A nanobody against an archaeal winged helix protein

The starting design was a nanobody modelled against a winged helix DNA-binding protein from a Nitrososphaerota archaeon, with all three CDR loops resting on a largely helical surface. Every structure and binding effect here was computed, not measured.

Target sequence: MSKQKYRSEIGIVLDILNLLESGGQDGVIISAISRTANESYNSVNQRCQKLVKGGLITHERNSKNCRYAITEKGIKFAAVLRQFADTVKLLDIRY

Starting nanobody: QVQLQESGGGLVQAGGSLRLSCAASGNTFDLFIMGWYRQAPGKEREFVAAISIDGITPYADSVKGRFTISRDNAKNTVYLQMNSLKPEDTAVYYCASGLEDYWGQGTQVTVSS

A model of the two together, with the target as the first chain:
Amino acid sequence: MSKQKYRSEIGIVLDILNLLESGGQDGVIISAISRTANESYNSVNQRCQKLVKGGLITHERNSKNCRYAITEKGIKFAAVLRQFADTVKLLDIRY
Amino acid sequence: QVQLQESGGGLVQAGGSLRLSCAASGNTFDLFIMGWYRQAPGKEREFVAAISIDGITPYADSVKGRFTISRDNAKNTVYLQMNSLKPEDTAVYYCASGLEDYWGQGTQVTVSS
């Protein structure tokens, strides 16, 4: 986090999706997602449930560990978020 | 699936104003970033403005200061307020989702001198 005191939804979602891309098919446990999102377990759980409902990630339910893996839609969505972020930086717009 | 429907286009004299609307249906992430594009005859489609769910609004240099994009998340509607219109703004205006997988049919804006 730079010197700004807020966090954007785009930034948080992109950080999570970037992390899940690195985790591949095995997915990423919720504690790693919590650290990346800088959010409590309950907040991360709610956010991940929304991402699952949106089709961006899948929940790996055959384990006591809460793991999530990125979908093809999630990969495409992350690319769109990166493009938008680049557009904002190129136009010198703070968000 | 996302559906987008534009409205508000028309004929207006130079210096006038017009407000475009884009009614959208879809889930939260399909509508996370919404945008306006335009295409004049014989030209390529160009970016006009976008708005994120966070309210971040990049604009093309050609419209900056004259156009304002906004959104009403409760209505899933995005607006483009166009002020100080010029003949160069004449085009078909399209609403699009941030994935550019979903486009409206377009609305004609004609600015007469």

Numbering ran sequentially along each chain, without an antibody scheme. CDR1 laid Phe29 and Phe32 around the target's Phe77, CDR2 reached from the target's Ser8 to its Phe84 and Val88, and CDR3 lay by the target's Lys76 and Val80. This design served as the initial running best.

We began with p.Asp101Met in CDR3, where the aspartate formed a salt bridge with the target's Lys76. The complex with this variant was predicted to be far weaker than the running best. No reliable pose emerged, so the charge pair may have mattered in this starting background.

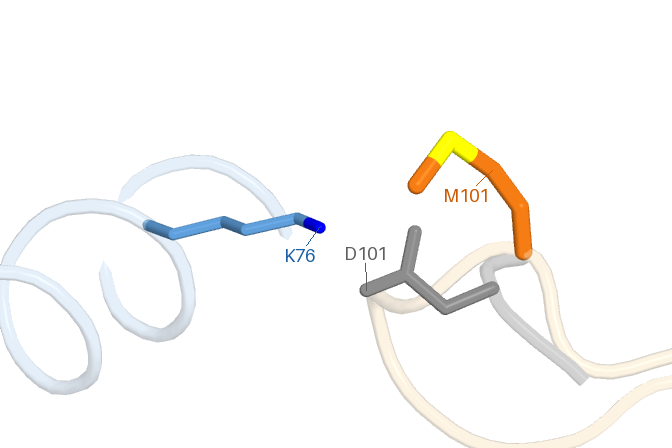
The p.Asp101Met variant laid onto the earlier pose by target Lys76, with the old side chain gray, the new one orange and target residues blue. Only one of the repeated predictions is pictured each time, with dashes for its possible hydrogen bonds; a bond that most other predictions lack is treated as absent in the text.

Next came p.Ile56Lys and p.Pro58Met in CDR2. Both original residues touched the target's Phe84 and Val88, and Ile56 also met its Tyr95. Our model estimated that the pair sharply diminished binding. The nanobody could not be placed with confidence. A charge on that hydrophobic patch was a plausible cause, though neither mutation was isolated.

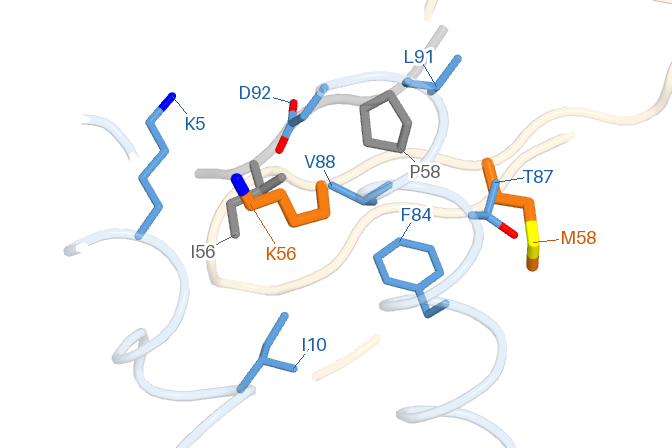
Mutations p.Ile56Lys and p.Pro58Met near target Phe84, Thr87, Val88 and Leu91.

Another variant combined p.Phe29Ala and p.Leu99Ile. Phe29 lay against the target's Lys50, Leu51, Leu56 and Phe77, and Leu99 against its Lys76, Phe77 and Val80. In the prediction, these mutations appeared to impair binding severely. The pose became uncertain, perhaps because alanine left the ring's space empty, although the isoleucine could have contributed.

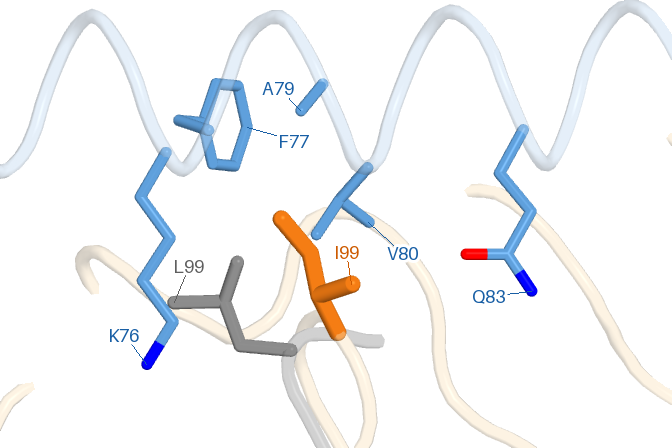
Mutation p.Leu99Ile, laid onto the earlier pose near target Lys76, Phe77 and Val80.

With p.Thr28Glu we came to a CDR1 residue that had no consistent target contact. Applied to this nanobody, the mutation yielded a tighter predicted binder, which became the running best. Glu28 only grazed the target's Lys50. Attraction between opposite charges may have helped, but so light a contact did not fully explain the gain.

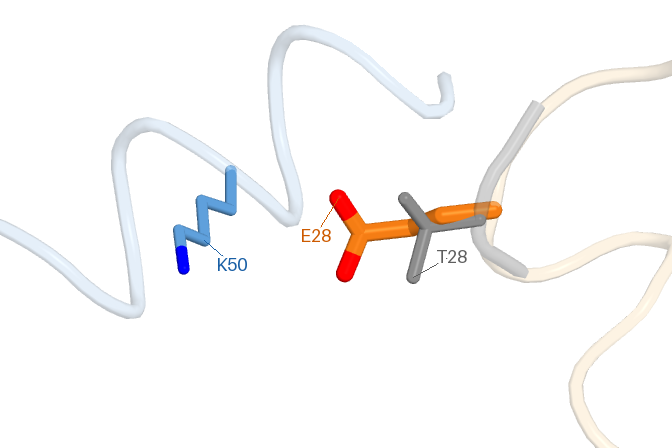
Mutation p.Thr28Glu beside target Lys50.

Next door, p.Phe29Leu replaced the ring that sat among the target's Lys50, Leu51, Leu56 and Phe77. It was worth a look because it impaired predicted binding. Leucine retained the target's Leu56 and Phe77 but lost the others, suggesting that a smaller hydrophobic group filled the site less well.

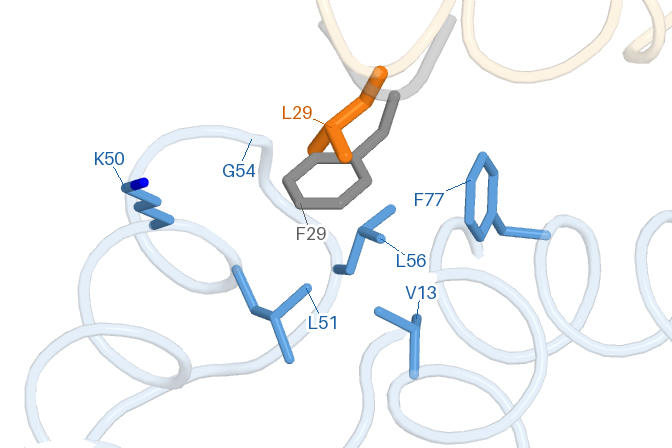
Mutation p.Phe29Leu among target Lys50, Leu51, Leu56 and Phe77.

In CDR2, p.Asp54His removed an aspartate that touched the target's Ser8 and Glu9 and hydrogen-bonded to the backbone of its Glu9 and Ile10. With histidine included, the binder was expected to fall far short of the running best. No dependable pose remained. Those target residues begin a helix, where exposed backbone NH groups often welcome a carboxylate, which histidine lacks.

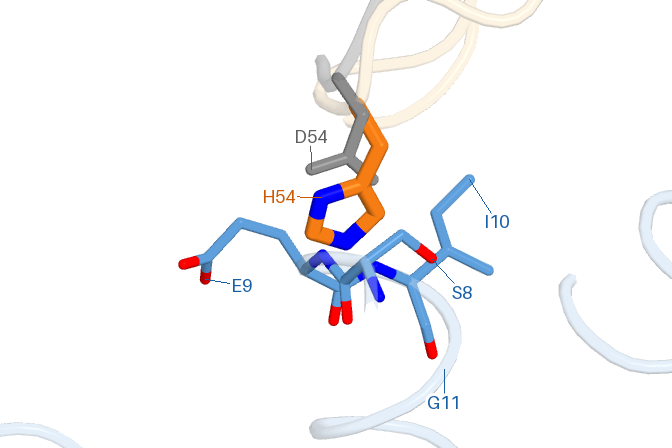
Mutation p.Asp54His, laid onto the earlier pose near target Ser8, Glu9 and Ile10.

Then p.Asp30Phe and p.Asp54Tyr replaced Asp30, the salt-bridge partner of the target's Lys73, along with that same backbone-binding aspartate. This complex was predicted to hold far less tightly than the running best. Its arrangement was uncertain, plausibly because aromatic rings could reproduce neither charged interaction.

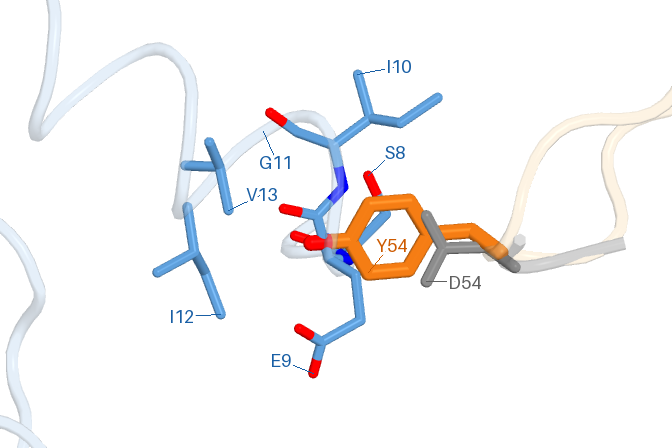
Mutation p.Asp54Tyr, laid onto the earlier pose near target Ser8, Glu9 and Ile10.

Mutation p.Asp54Asn put a neutral amide of similar shape in place of the carboxylate facing the target's Glu9 and Ile10 backbone. Our model estimated a steep fall in binding. Again there was no trustworthy pose. Since size hardly changed, the charge and hydrogen-bond acceptors of aspartate were probably what counted.

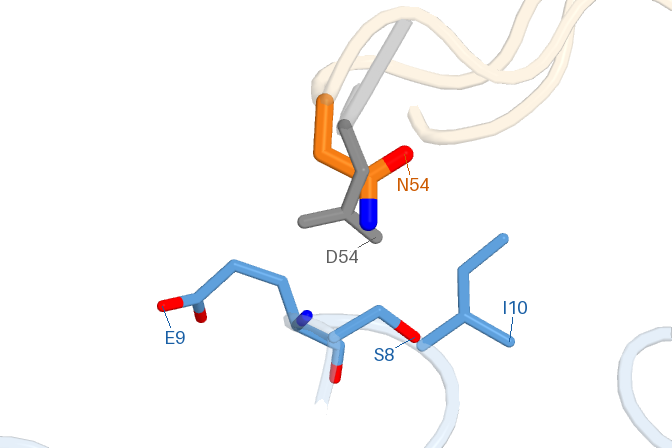
Mutation p.Asp54Asn, laid onto the earlier pose near target Ser8, Glu9 and Ile10.

We then came to p.Pro58Ile with p.Asp101Met. In the running best, Pro58 touched the target's Phe84, and Asp101 paired with its Lys76. Computationally, the combination appeared to improve binding, and it became the running best, with Glu28 retained. Ile58 covered the target's Phe84, Thr87 and Leu91, Met101 settled on its Val80, and the nanobody's Ile33 gained contact with target Leu81. Broader hydrophobic packing presumably outweighed the lost salt bridge. Met101 had fared badly alone in the starting design, so its effect apparently depended on context, and Ile58 was never tested alone.

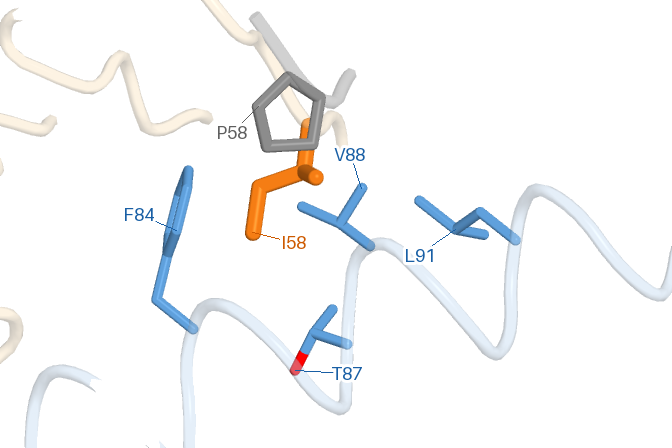
Mutation p.Pro58Ile near target Phe84, Thr87, Val88 and Leu91.

On this new background, p.Phe29Leu again replaced the ring touching the target's Lys50, Leu51, Leu56 and Phe77. It yielded a much looser binder in the model. Leucine lost only Lys50, which now formed a salt bridge with the nanobody's Glu28. The contacts did not explain the size of the drop, but both leucine variants suggested a preference for the larger ring.

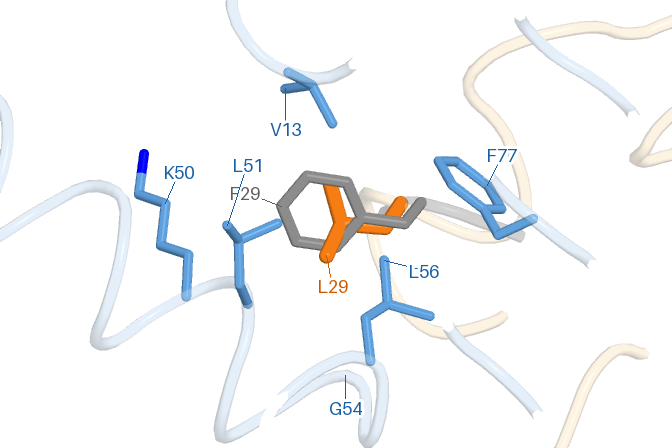
Mutation p.Phe29Leu near target Lys50, Leu51, Leu56 and Phe77.

Together, p.Phe29Gly and p.Asp30Ala removed that ring from the target's Leu51, Leu56 and Phe77 and the carboxylate from its Lys73. The pair merited attention because it greatly weakened predicted binding. No clear pose was found, probably because CDR1 gave up both packing and a salt bridge.

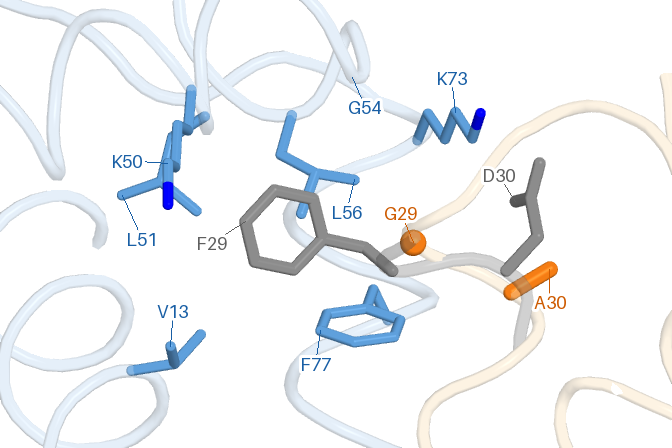
Mutations p.Phe29Gly and p.Asp30Ala, laid onto the earlier pose near target Leu51, Leu56, Lys73 and Phe77.

The following variant carried p.Glu28Asp and p.Asp54Lys. Glu28 had brushed the target's Lys50, while Asp54 held the backbone of its Glu9 and Ile10. As long as both mutations were present, the binder was expected to trail the running best by a wide margin. Its placement was unresolved. Charge reversal at 54 was the likelier cause, given the earlier substitutions there.

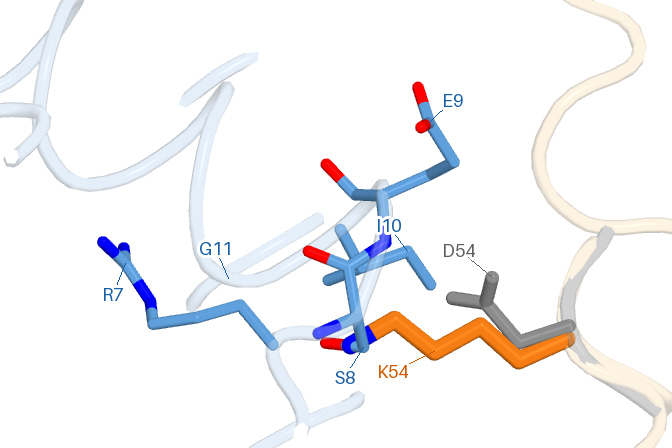
Mutation p.Asp54Lys, laid onto the earlier pose near target Arg7, Ser8, Glu9 and Ile10.

Next, p.Phe29Glu and p.Gly98Met changed the ring in the target's Leu51, Leu56 and Phe77 patch and a CDR3 glycine that skimmed its Val80. The modelled complex bound far less tightly than the running best. The nanobody adopted a different pose, with Glu29 salt-bridged to the target's Lys5 and Met98 on its Phe77. A carboxylate probably suited the original hydrophobic site poorly, though methionine could also have driven the shift.

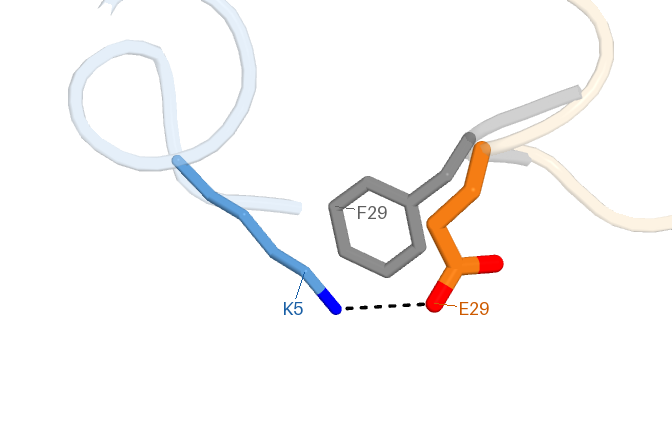
Mutation p.Phe29Glu near target Lys5, with the old binder laid onto the new pose.

With p.Glu28Gln and p.Ile58Leu, we revisited the light contact with the target's Lys50 and the packing against its Phe84, Thr87 and Leu91. Our model estimated that these mutations diminished binding. Gln28 still grazed Lys50, while Leu58 touched the target's Thr87 and Val88 but lost Phe84 and Leu91. Either the missing charge or the altered branching could have been responsible.

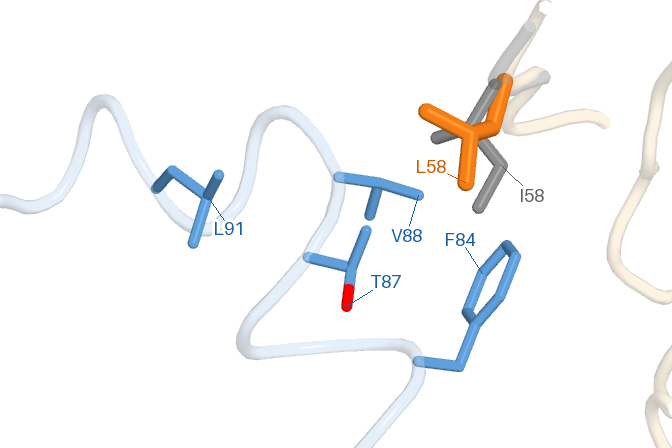
Mutation p.Ile58Leu near target Phe84, Thr87, Val88 and Leu91.

In CDR1, p.Asp30Asn and p.Ile33Leu changed the partner of the target's Lys73 and a residue resting on its Ile10, Leu81 and Phe84. They appeared to impair binding in the calculation. Leu33 kept those neighbors and added the target's Val80, whereas Asn30 had no lasting contact. That pointed to the lost salt bridge, without proving it.

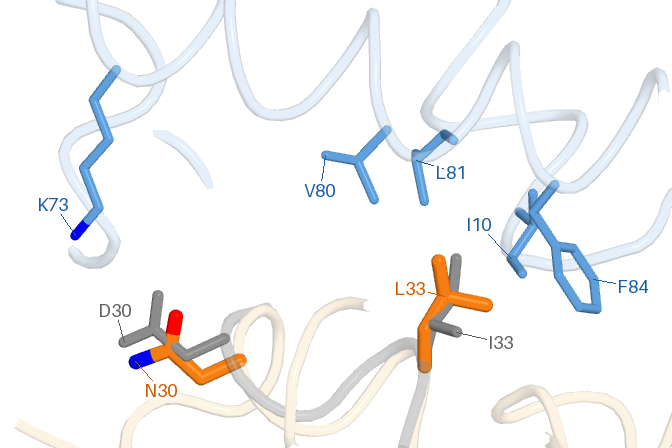
Mutations p.Ile33Leu and p.Asp30Asn near target Ile10, Lys73, Val80, Leu81 and Phe84.

Another pair was p.Phe32Lys and p.Leu99Met. Phe32 nestled among the target's Glu9, Ile10, Val13 and Phe77, and Leu99 now lay on its Val80 and Gln83. Applied together, they yielded a far looser predicted binder, with no convincing pose. Lysine probably fitted the ring's mostly nonpolar surroundings badly, though methionine's share was unknown.

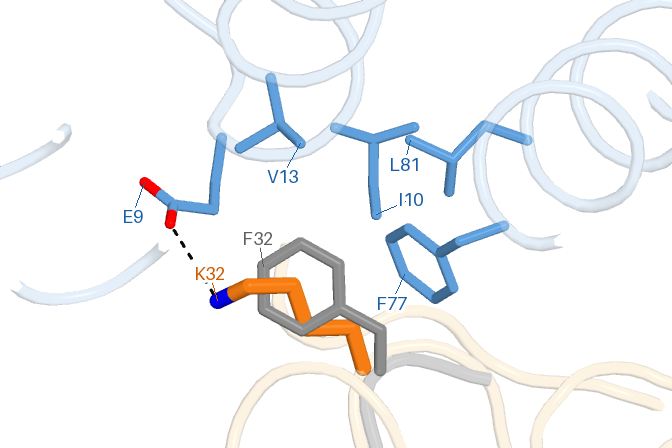
Mutation p.Phe32Lys near target Glu9, Ile10, Val13, Phe77 and Leu81.

In CDR3, p.Leu99Val and p.Met101Tyr replaced residues that both touched the target's Val80, with Leu99 also reaching its Gln83. These deserved a look because they reduced predicted binding. Val99 kept only Val80, and Tyr101 left it, merely brushing the target's Lys76. Thinner coverage of that helix may have accounted for the decline.

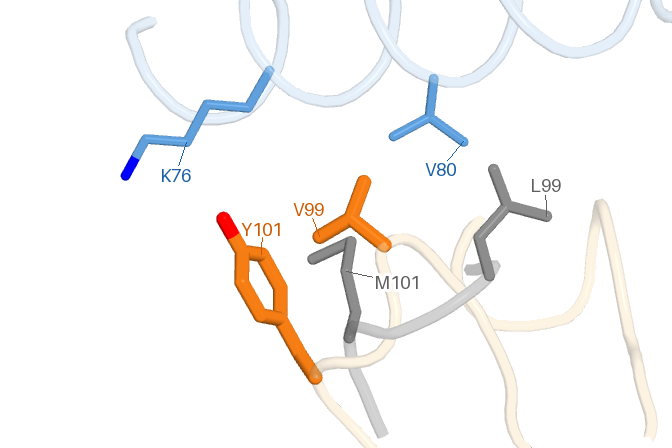
Mutations p.Leu99Val and p.Met101Tyr near target Lys76 and Val80, with the old binder laid onto the new pose.

Mutations p.Phe32Asn and p.Ile58Met altered the ring on the target's Glu9, Ile10, Val13 and Phe77 and the isoleucine on its Phe84, Thr87 and Leu91. With both included, the binder was expected to underperform the running best badly. Asn32 retained only Phe77, Met58 lost Leu91, and the nanobody's Ile33 lost the target's Ile10. Packing thinned at both sites, which likely explained the drop.

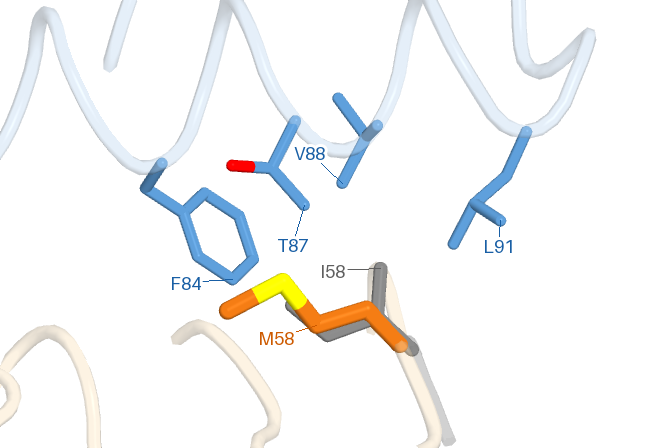
Mutation p.Ile58Met near target Phe84, Thr87, Val88 and Leu91.

The best design overall therefore carried p.Thr28Glu, p.Pro58Ile and p.Asp101Met. It was predicted to bind far better than the start, with moderate confidence in the modelled interface.

Final sequence: QVQLQESGGGLVQAGGSLRLSCAASGNEFDLFIMGWYRQAPGKEREFVAAISIDGITIYADSVKGRFTISRDNAKNTVYLQMNSLKPEDTAVYYCASGLEMYWGQGTQVTVSS

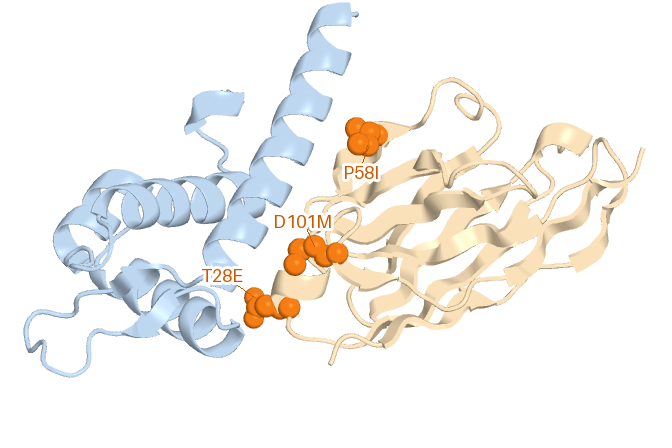
The whole final complex, with the target pale blue, the binder pale orange and side chains that differ from the start as orange spheres.

So what did this target want? The predictions favored broad hydrophobic coverage with well-placed acidic residues. On the binder, that meant phenylalanine at 29 for the target's Leu51, Leu56 and Phe77, and at 32 for its Ile10, Val13 and Phe77. Aliphatic side chains at 33, 56 and 58 surrounded the target's Phe84, with Ile58 extending to its Leu91, while Leu99 and Met101 covered its Val80. Aspartate was favored at 54 for the target's helix backbone and at 30 for its Lys73, as was glutamate at 28 near its Lys50.

The predictions argued most clearly against replacing Asp54 or shrinking Phe29. From paired mutations, they more tentatively discouraged charges at 29, 32 and 56, a small polar residue at 32, neutralizing Asp30, and introducing Met101 without Ile58.